Designing a nanobody against an EthD domain-containing protein

The target, an EthD domain-containing protein from a Gammaproteobacteria bacterium: MLGFAHGQMVTGRHSSRQDMSMIRYINCIRKRADISIEEFREYWCGAEYRELLDRVAGYYQATRYSRNLTLRVEMGDRLISDRGMDEPYDGTLEFYWESARQLATLYDSEEAKALAEQLNKYQGEFIDIARSTAFFTENEAE

The starting nanobody binder, numbered sequentially rather than by an antibody scheme: DVQLQESGGGLVQAGGSLRLSCAASGSTDGIYEMGWWRQAPGKEREFVARIIIFEPTKLADSVKGRFTISIDSAENTLALQMNRLKPEDTAVYYCFAAGRREYWGQGTQVTVSS

The predicted pose of the binder on its target:
């Protein structure tokens, strides 16, 4: 029998609607106009950024994060021309919490301040902050 | 849910200092922002200061250099240190938290006399 010893059994817990909701931080970013896409990718994929994001995720107990790039097929974005949508972002940074309980405490420690400053400074090297946005979301539970 | 209770308001002479505290009780699950807003009679509530995850602390331009916002993790309280108070700082000060909902305290009166 696989899985579950009596003294160590982990049963699926019955969650309230709130316990089943995921919290996300979504940072929609635009590349600085004065750098190449290749230079942008070096920052985006660089070890320094990854290490910083790992520390940020660990500090705030995020389950994971992802760095996503907008797929570009060609210039002349059909969504803009056909549907009147705004210019797409160049990518997203997303942090995930499986439930609100994982995001339990707002922090004002020296570490929190240092992480915020480092993140802001590093992103400023390749992201056009003024043309970017960020927000929190909660998905609907089924 | 979160309940917020402010304290530390009162009457003070211009140039004086006050320290406001906001105690949070209940579950703080999912709170990503805490801060202070204020409302003078006949005016809209206006932003004073906030702490939000991922971002540097922010203060309104009108209070920069005079006010400091902090969290006392040992007491689980949000604080606003107000120095060099001016009559224009007279208002009801509200503690605010954002998460799944917006939460507001009942407010504490700050009156700065000339």
């Amino acid at each position: 029998m696989l899985g579950f010893a009596h003294g160590q059994m982990v049963t699926g817990r019955h969650s309230s609607r709130q316990d089943m909701s995921m919290i996300r931080y979504i940072n929609c970013i635009r590349k600085r106009a004065d750098i190449s896409i290749e230079e942008f990718r070096e920052y985006w994929c660089g070890a320094e950024y990854r290490e910083l994001l790992d520390r940020v995720a660990g500090y705030y107990q995020a389950t994971r994060y992802s760095r996503n790039l907008t797929l570009r097929v060609e210039m002349g974005d059909r969504l803009i021309s056909d549907r009147g949508m705004d210019e797409p972002y160049d990518g997203t940074l997303e942090f995930y919490w499986e439930s609100a309980r994982q995001l339990a405490t707002l922090y004002d420690s020296e570490e929190a301040k240092a992480l915020a400053e480092q993140l802001n400074k590093y992103q400023g090297e390749f992201i056009d902050i003024a043309r970017s946005t960020a927000f929190f979301t909660e998905n609907e539970a089924e | 849910d979160v309940q917020l209770q402010e304290s530390g308001g009162g009457l003070v002479q211009a140039g004086g200092s006050l320290r406001l505290s906001c105690a949070a009780s209940g579950s703080t699950d999912g709170i990503y922002e805490m801060g202070w807003w204020r409302q003078a009679p006949g005016k809209e509530r206006e932003f004073v200061a906030r702490i939000i995850i991922f971002e540097p602390t922010k203060l309104a331009d009108s209070v920069k250099g005079r006010f400091t916002i902090s969290i006392d993790s040992a007491e689980n309280t949000l604080a606003l240190q107000m120095n060099r108070l001016k009559p224009e700082d007279t208002a009801v000060y509200y503690c605010f938290a954002a998460g799944r909902r917006e939460y507001w305290g009942q407010g504490t009166q700050v009156t700065v006399s000339s």

All structures and binding effects here are computed predictions, not laboratory measurements.

Binder E33, in the CDR1 loop, only grazes target L106. Would swapping E to D at position 33 hurt how the binder sticks? Yes, it is predicted to hurt. No reliable binding arrangement emerges, and losing so faint a contact does not explain why. The starting design stays as the parent sequence, on which the next swap is made.

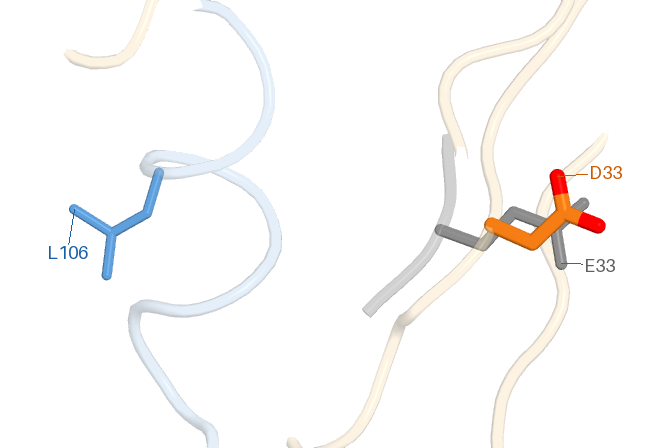
E to D at position 33 beside target L106, with the old side chain gray, the new one orange and the target blue. Dashes in these pictures mark polar contacts in a single prediction; only those that persist from model to model count as bonds in the text.

Binder Y32, also in CDR1, rests against target F136. Does Y to F at position 32 leave the target bound more firmly? No, the predicted hold is about the same. F32 keeps the F136 contact, which suggests that the tyrosine hydroxyl adds little. The swap is not carried forward.

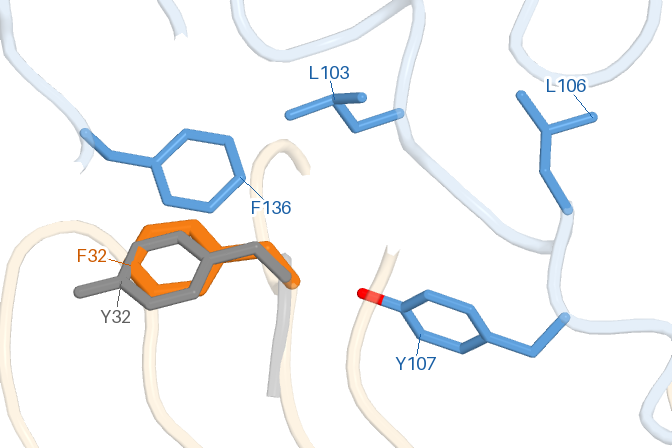
Y to F at position 32, with target L103, L106, Y107 and F136.

In CDR2, binder F54 nestles among target Y25, V56, Y60, F95, W97 and F136. Should we worry that F to S at position 54 might wreck binding? Yes, binding is predicted to worsen greatly. The variant cannot be placed with confidence. Small, polar serine probably leaves this hydrophobic pocket unfilled.

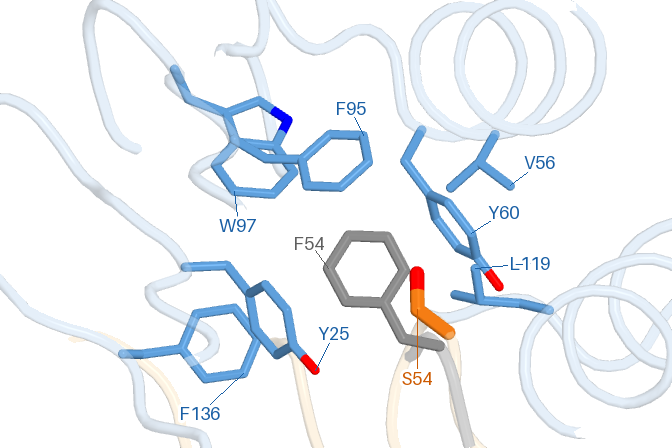
F to S at position 54, overlaid on the parent's pose among target Y25, V56, Y60, F95, W97 and F136.

The backbone of binder G30, in CDR1, hydrogen-bonds to the backbones of target A100 and L103. With G to S at position 30, does the binder grip the target better or worse than the parent sequence does? Far worse, by prediction. No dependable complex appears. Glycine has no side chain and allows unusual backbone angles, which may be what lets the chains approach so closely.

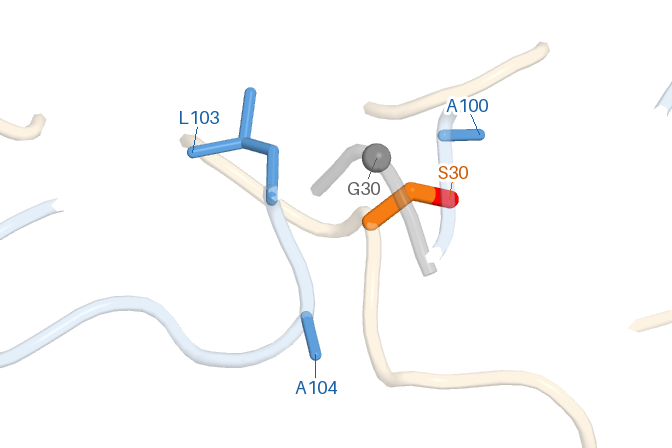
G to S at position 30, overlaid on the parent's pose near target A100, L103 and A104.

Binder I53, in CDR2, lies against target Y60 and F136. With I to D at position 53, would the binder hold on more firmly? No, it is expected to hold far less firmly. Its placement becomes uncertain, plausibly because burying a negative charge against aromatic rings strips away water with little in return.

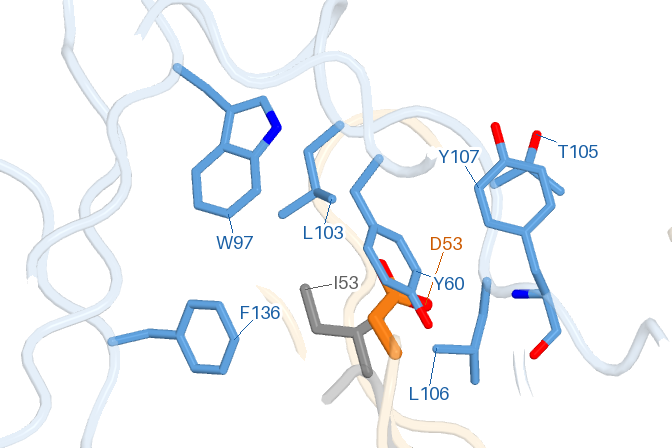
I to D at position 53, overlaid on the parent's pose near target Y60, W97, L103 and F136.

Would Y to T at position 32, replacing the binder ring that meets target F136, hurt binding? Yes, it is predicted to hurt badly. This trial gives no trustworthy bound structure. Short, branched threonine probably cannot supply the broad surface that tyrosine and phenylalanine share.

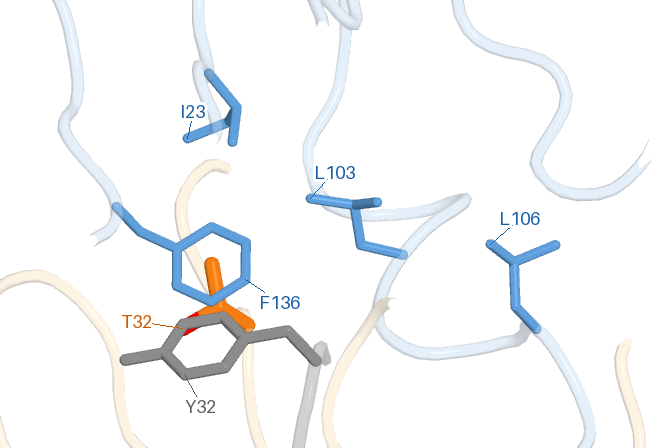
Y to T at position 32, with target I23, L103, L106 and F136.

The parent sequence still sets Y32 against target F136. Does Y to N at position 32 leave the target held more firmly? No, much less firmly in the prediction. The binder finds no convincing position. Asparagine's amide is flat, but it seems too small and polar to stand in for a ring.

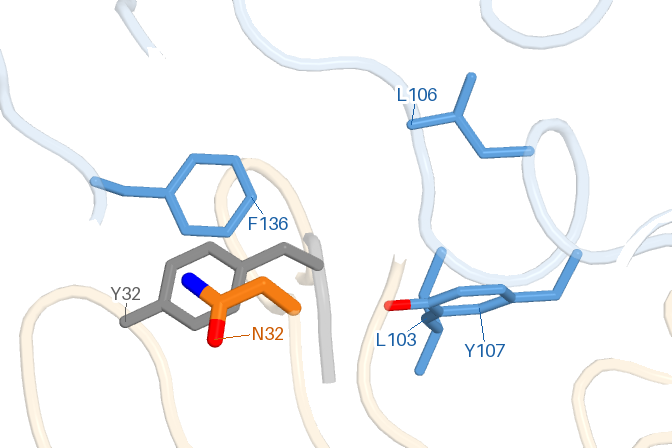
Y to N at position 32, with target L103, L106, Y107 and F136.

In CDR3, binder R100 touches target Q18 and forms a salt bridge with target E138. Is there reason to fear that R to L at position 100 will spoil binding? No, it is predicted to enhance it. L100 loses the salt bridge but contacts target R17, Q18, I23 and E138, and its backbone hydrogen-bonds to R17. Elsewhere, binder I53 gains contact with target L103. Snug nonpolar packing may be worth more here than a charge pair competing with water. This variant becomes the parent sequence.

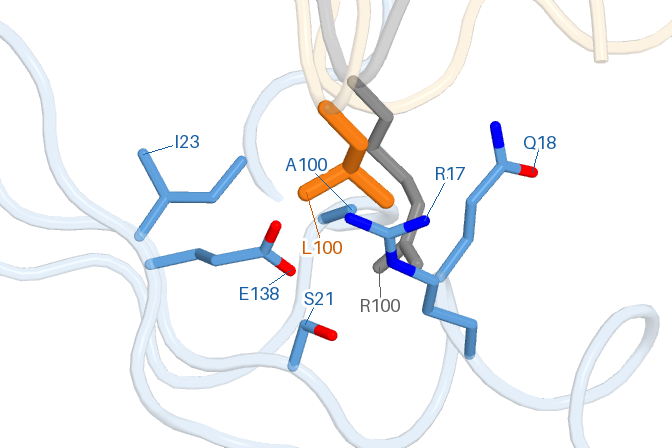
R to L at position 100, with target R17, Q18, I23 and E138.

Binder D29, in CDR1, now sits against target Q18, A100 and R101. Is binding better or worse with D to E at position 29? The prediction is far worse. No well-defined complex results. Since the charge is unchanged, the extra carbon may spoil a close fit or alter the loop's shape.

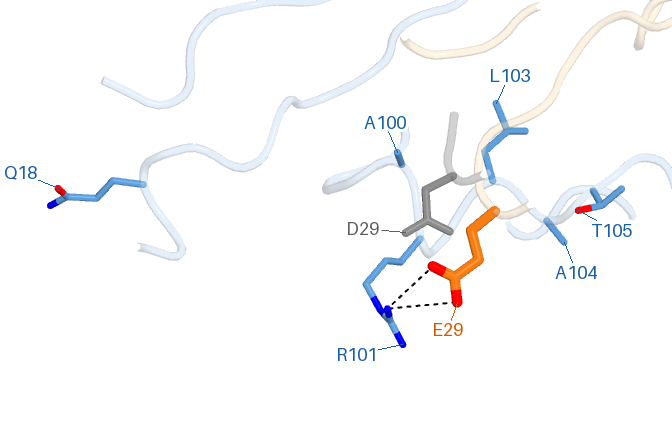
D to E at position 29, with target Q18, A100 and R101.

Binder G30 still makes its backbone hydrogen bonds with target A100 and L103. Would G to K at position 30 give a firmer grip? No, the computed grip is far weaker. Where the variant would sit is unclear. A long, charged side chain is probably hard to accommodate where two backbones meet.

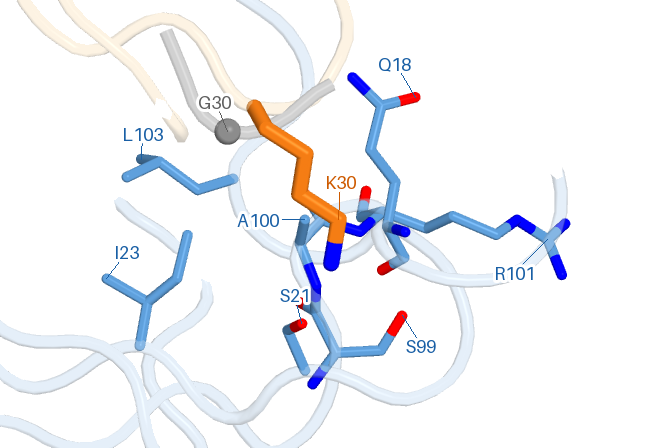
G to K at position 30, overlaid on the parent's pose near target I23, A100, R101 and L103.

Binder P56, in CDR2, just brushes target A116. Would P to Y at position 56 harm the binder's hold? Yes, severe harm is predicted. The variant has no reliable placement, and the slight original contact explains little. Proline may brace the loop, or tyrosine may crowd the nearby target helix.

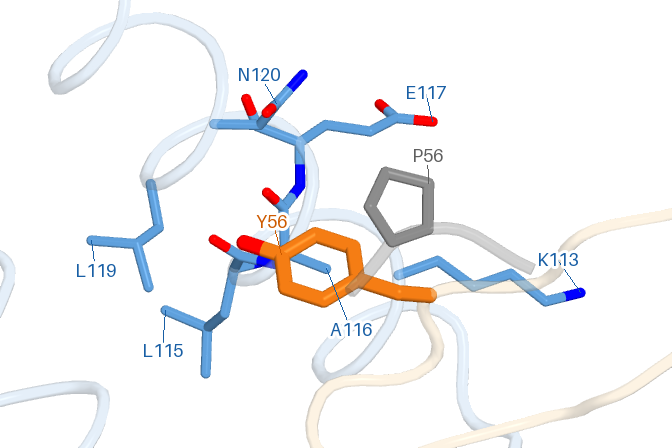
P to Y at position 56, overlaid on the parent's pose near target A116, L119 and N120.

Binder F54 occupies the pocket formed by target Y25, V56, Y60, F95, W97 and F136. Does F to I at position 54 secure the target more firmly than the parent sequence does? Yes, much more firmly, by prediction. I54 keeps the contacts with Y25, V56, Y60 and F95, gives up W97 and F136, and adds a hydrogen bond from its backbone to Y60. Binder E55 now touches and hydrogen-bonds to target Y25. A compact hydrophobic side chain may let the loop settle more closely. The swap joins L100 in the parent sequence.

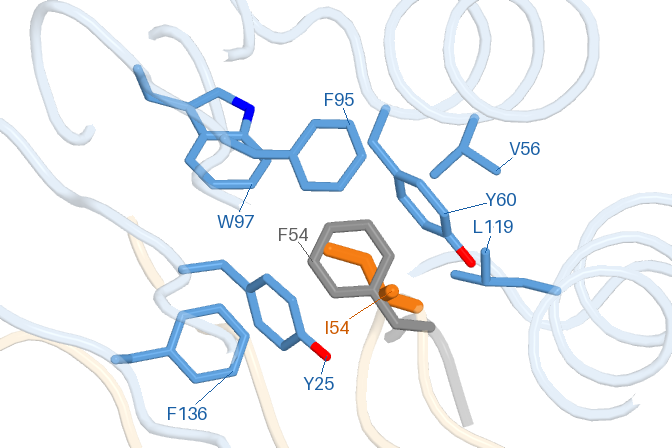
F to I at position 54, with target Y25, V56, Y60, F95, W97 and F136.

Binder Y32 continues to lean on target F136. Should we be concerned about Y to A at position 32? Yes, predicted binding falls sharply. A32 still touches F136, but binder L100 loses both its hydrogen bond and its packing with target R17. The ring may therefore help position the binder beyond its own contact.

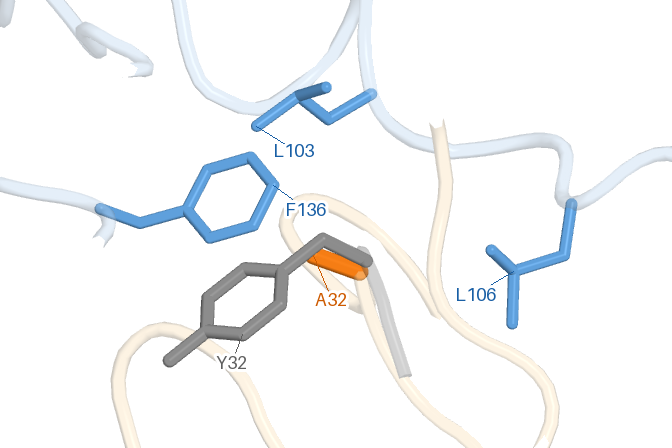
Y to A at position 32, with target L103, L106 and F136.

Binder I54 contacts target Y25, V56, Y60 and F95, with a backbone hydrogen bond to Y60. Is the target held better or worse after I to M at position 54? The hold is predicted to be worse. M54 keeps all these interactions and also reaches target W97, so the contacts do not explain the drop. Flexible methionine may cost more to hold still than branched isoleucine.

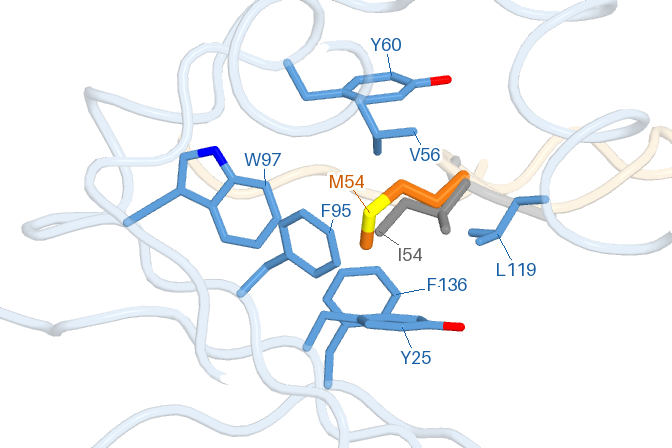
I to M at position 54, with target Y25, V56, Y60, F95 and W97.

Binder I52, in CDR2, presses against target F136. If the binder carried I to E at position 52, would it cling more tightly? No, far less tightly, as modelled. No credible bound arrangement is found. As with aspartate at position 53, a carboxylate probably makes a poor partner for this aromatic surface.

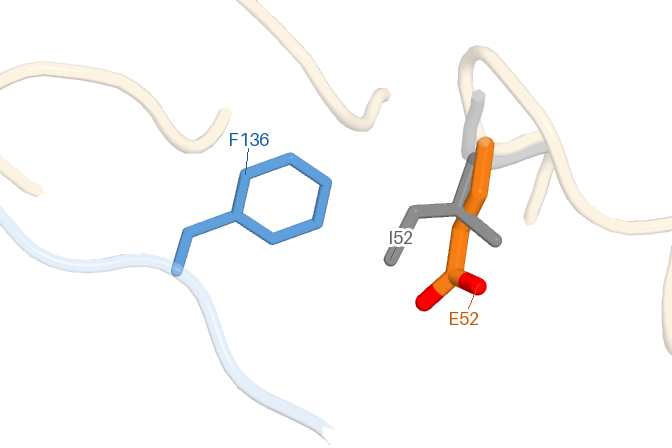
I to E at position 52, overlaid on the parent's pose beside target F136.

In the parent sequence carrying I54 and L100, G30 retains its backbone bonds to target A100 and L103. Would G to S at position 30 hurt binding in this setting? Yes, it is predicted to hurt. S30 touches A100, but both hydrogen bonds vanish. Binder T28 loses its hydrogen bond to the backbone of target A104, and binder M34 leaves target L106, although binder I71 gains contact with target Y107. Even a small side chain seems to nudge CDR1 out of place.

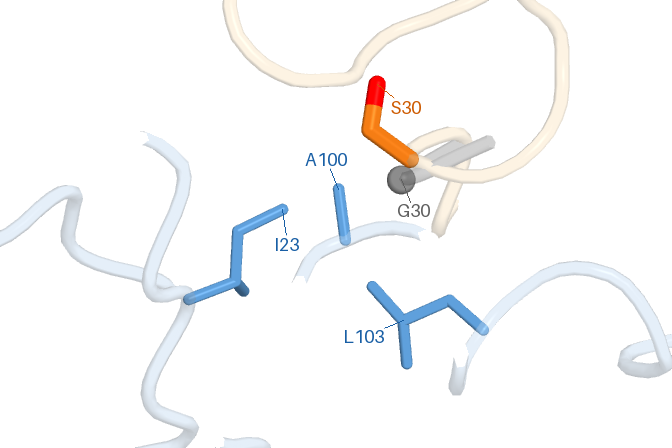
G to S at position 30, with target I23, A100 and L103.

At that same backbone pairing with target A100 and L103, does G to A at binder position 30 leave the target bound more firmly? No, the expected hold is far weaker. A30 touches target I23 and A100 but makes neither hydrogen bond. The hydrogen bonds from binder T28 to target A104 and from binder L100 to target R17 also go, as does the packing of binder I71 against target D108. Since alanine adds only a methyl group, the likely problem is having any side chain here.

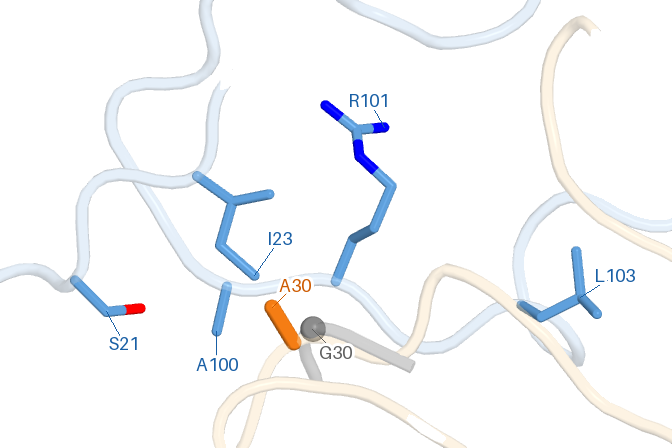
G to A at position 30, with target S21, I23, A100, R101 and L103.

Binder P56 now rests on target N120. Should we worry that P to K at position 56 might undermine binding? Yes, a large loss is predicted. The bound position is left unresolved. With two residues as different as lysine and tyrosine faring poorly, proline's compact, rigid ring probably helps shape CDR2.

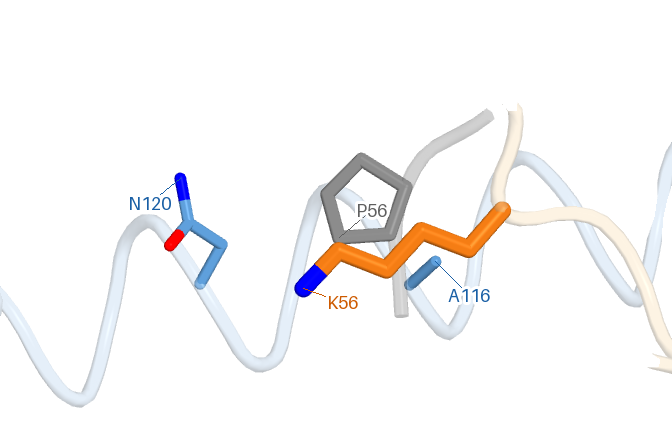
P to K at position 56, overlaid on the parent's pose near target A116 and N120.

The best design overall carries two swaps, R to L at position 100 and F to I at position 54, and is predicted to bind far better than the start, with a confidently modelled interface.

Its sequence: DVQLQESGGGLVQAGGSLRLSCAASGSTDGIYEMGWWRQAPGKEREFVARIIIIEPTKLADSVKGRFTISIDSAENTLALQMNRLKPEDTAVYYCFAAGLREYWGQGTQVTVSS

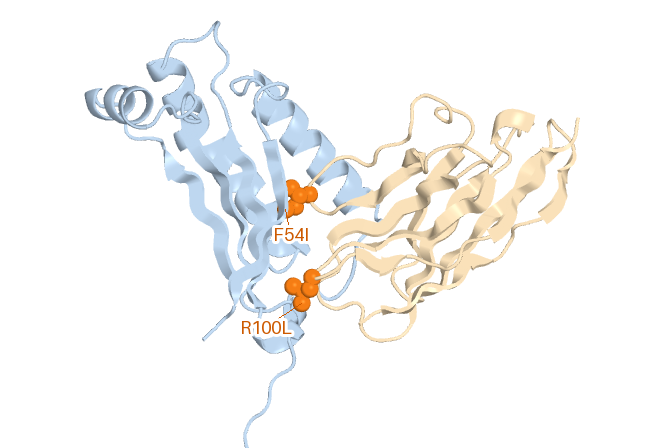
The whole final complex, with the target pale blue, the binder pale orange and the changed side chains, I54 and L100, as orange spheres.

For this target, the predictions favor a hydrophobic stretch at binder positions 52 to 54, facing target Y25, V56, Y60, F95, W97 and F136. Isoleucine is the best residue tried at 54, and proline is preferred at 56. In CDR1, they favor glycine at 30 for backbone pairing with target A100 and L103, an aromatic ring at 32 against target F136, and the original D29 and E33. At binder position 100, leucine against target R17, Q18, I23 and E138 is preferred to a salt-bridging arginine. Binder framework residues I71 and S73 add contacts around target L106 and D108, though no trial tests them.

The predictions argue against negative charge at binder position 52 or 53, serine at 54, a side chain at 30, a small residue at 32, and tyrosine or lysine at 56. Even exchanging one acidic residue for the other at 29 or 33 is expected to weaken binding.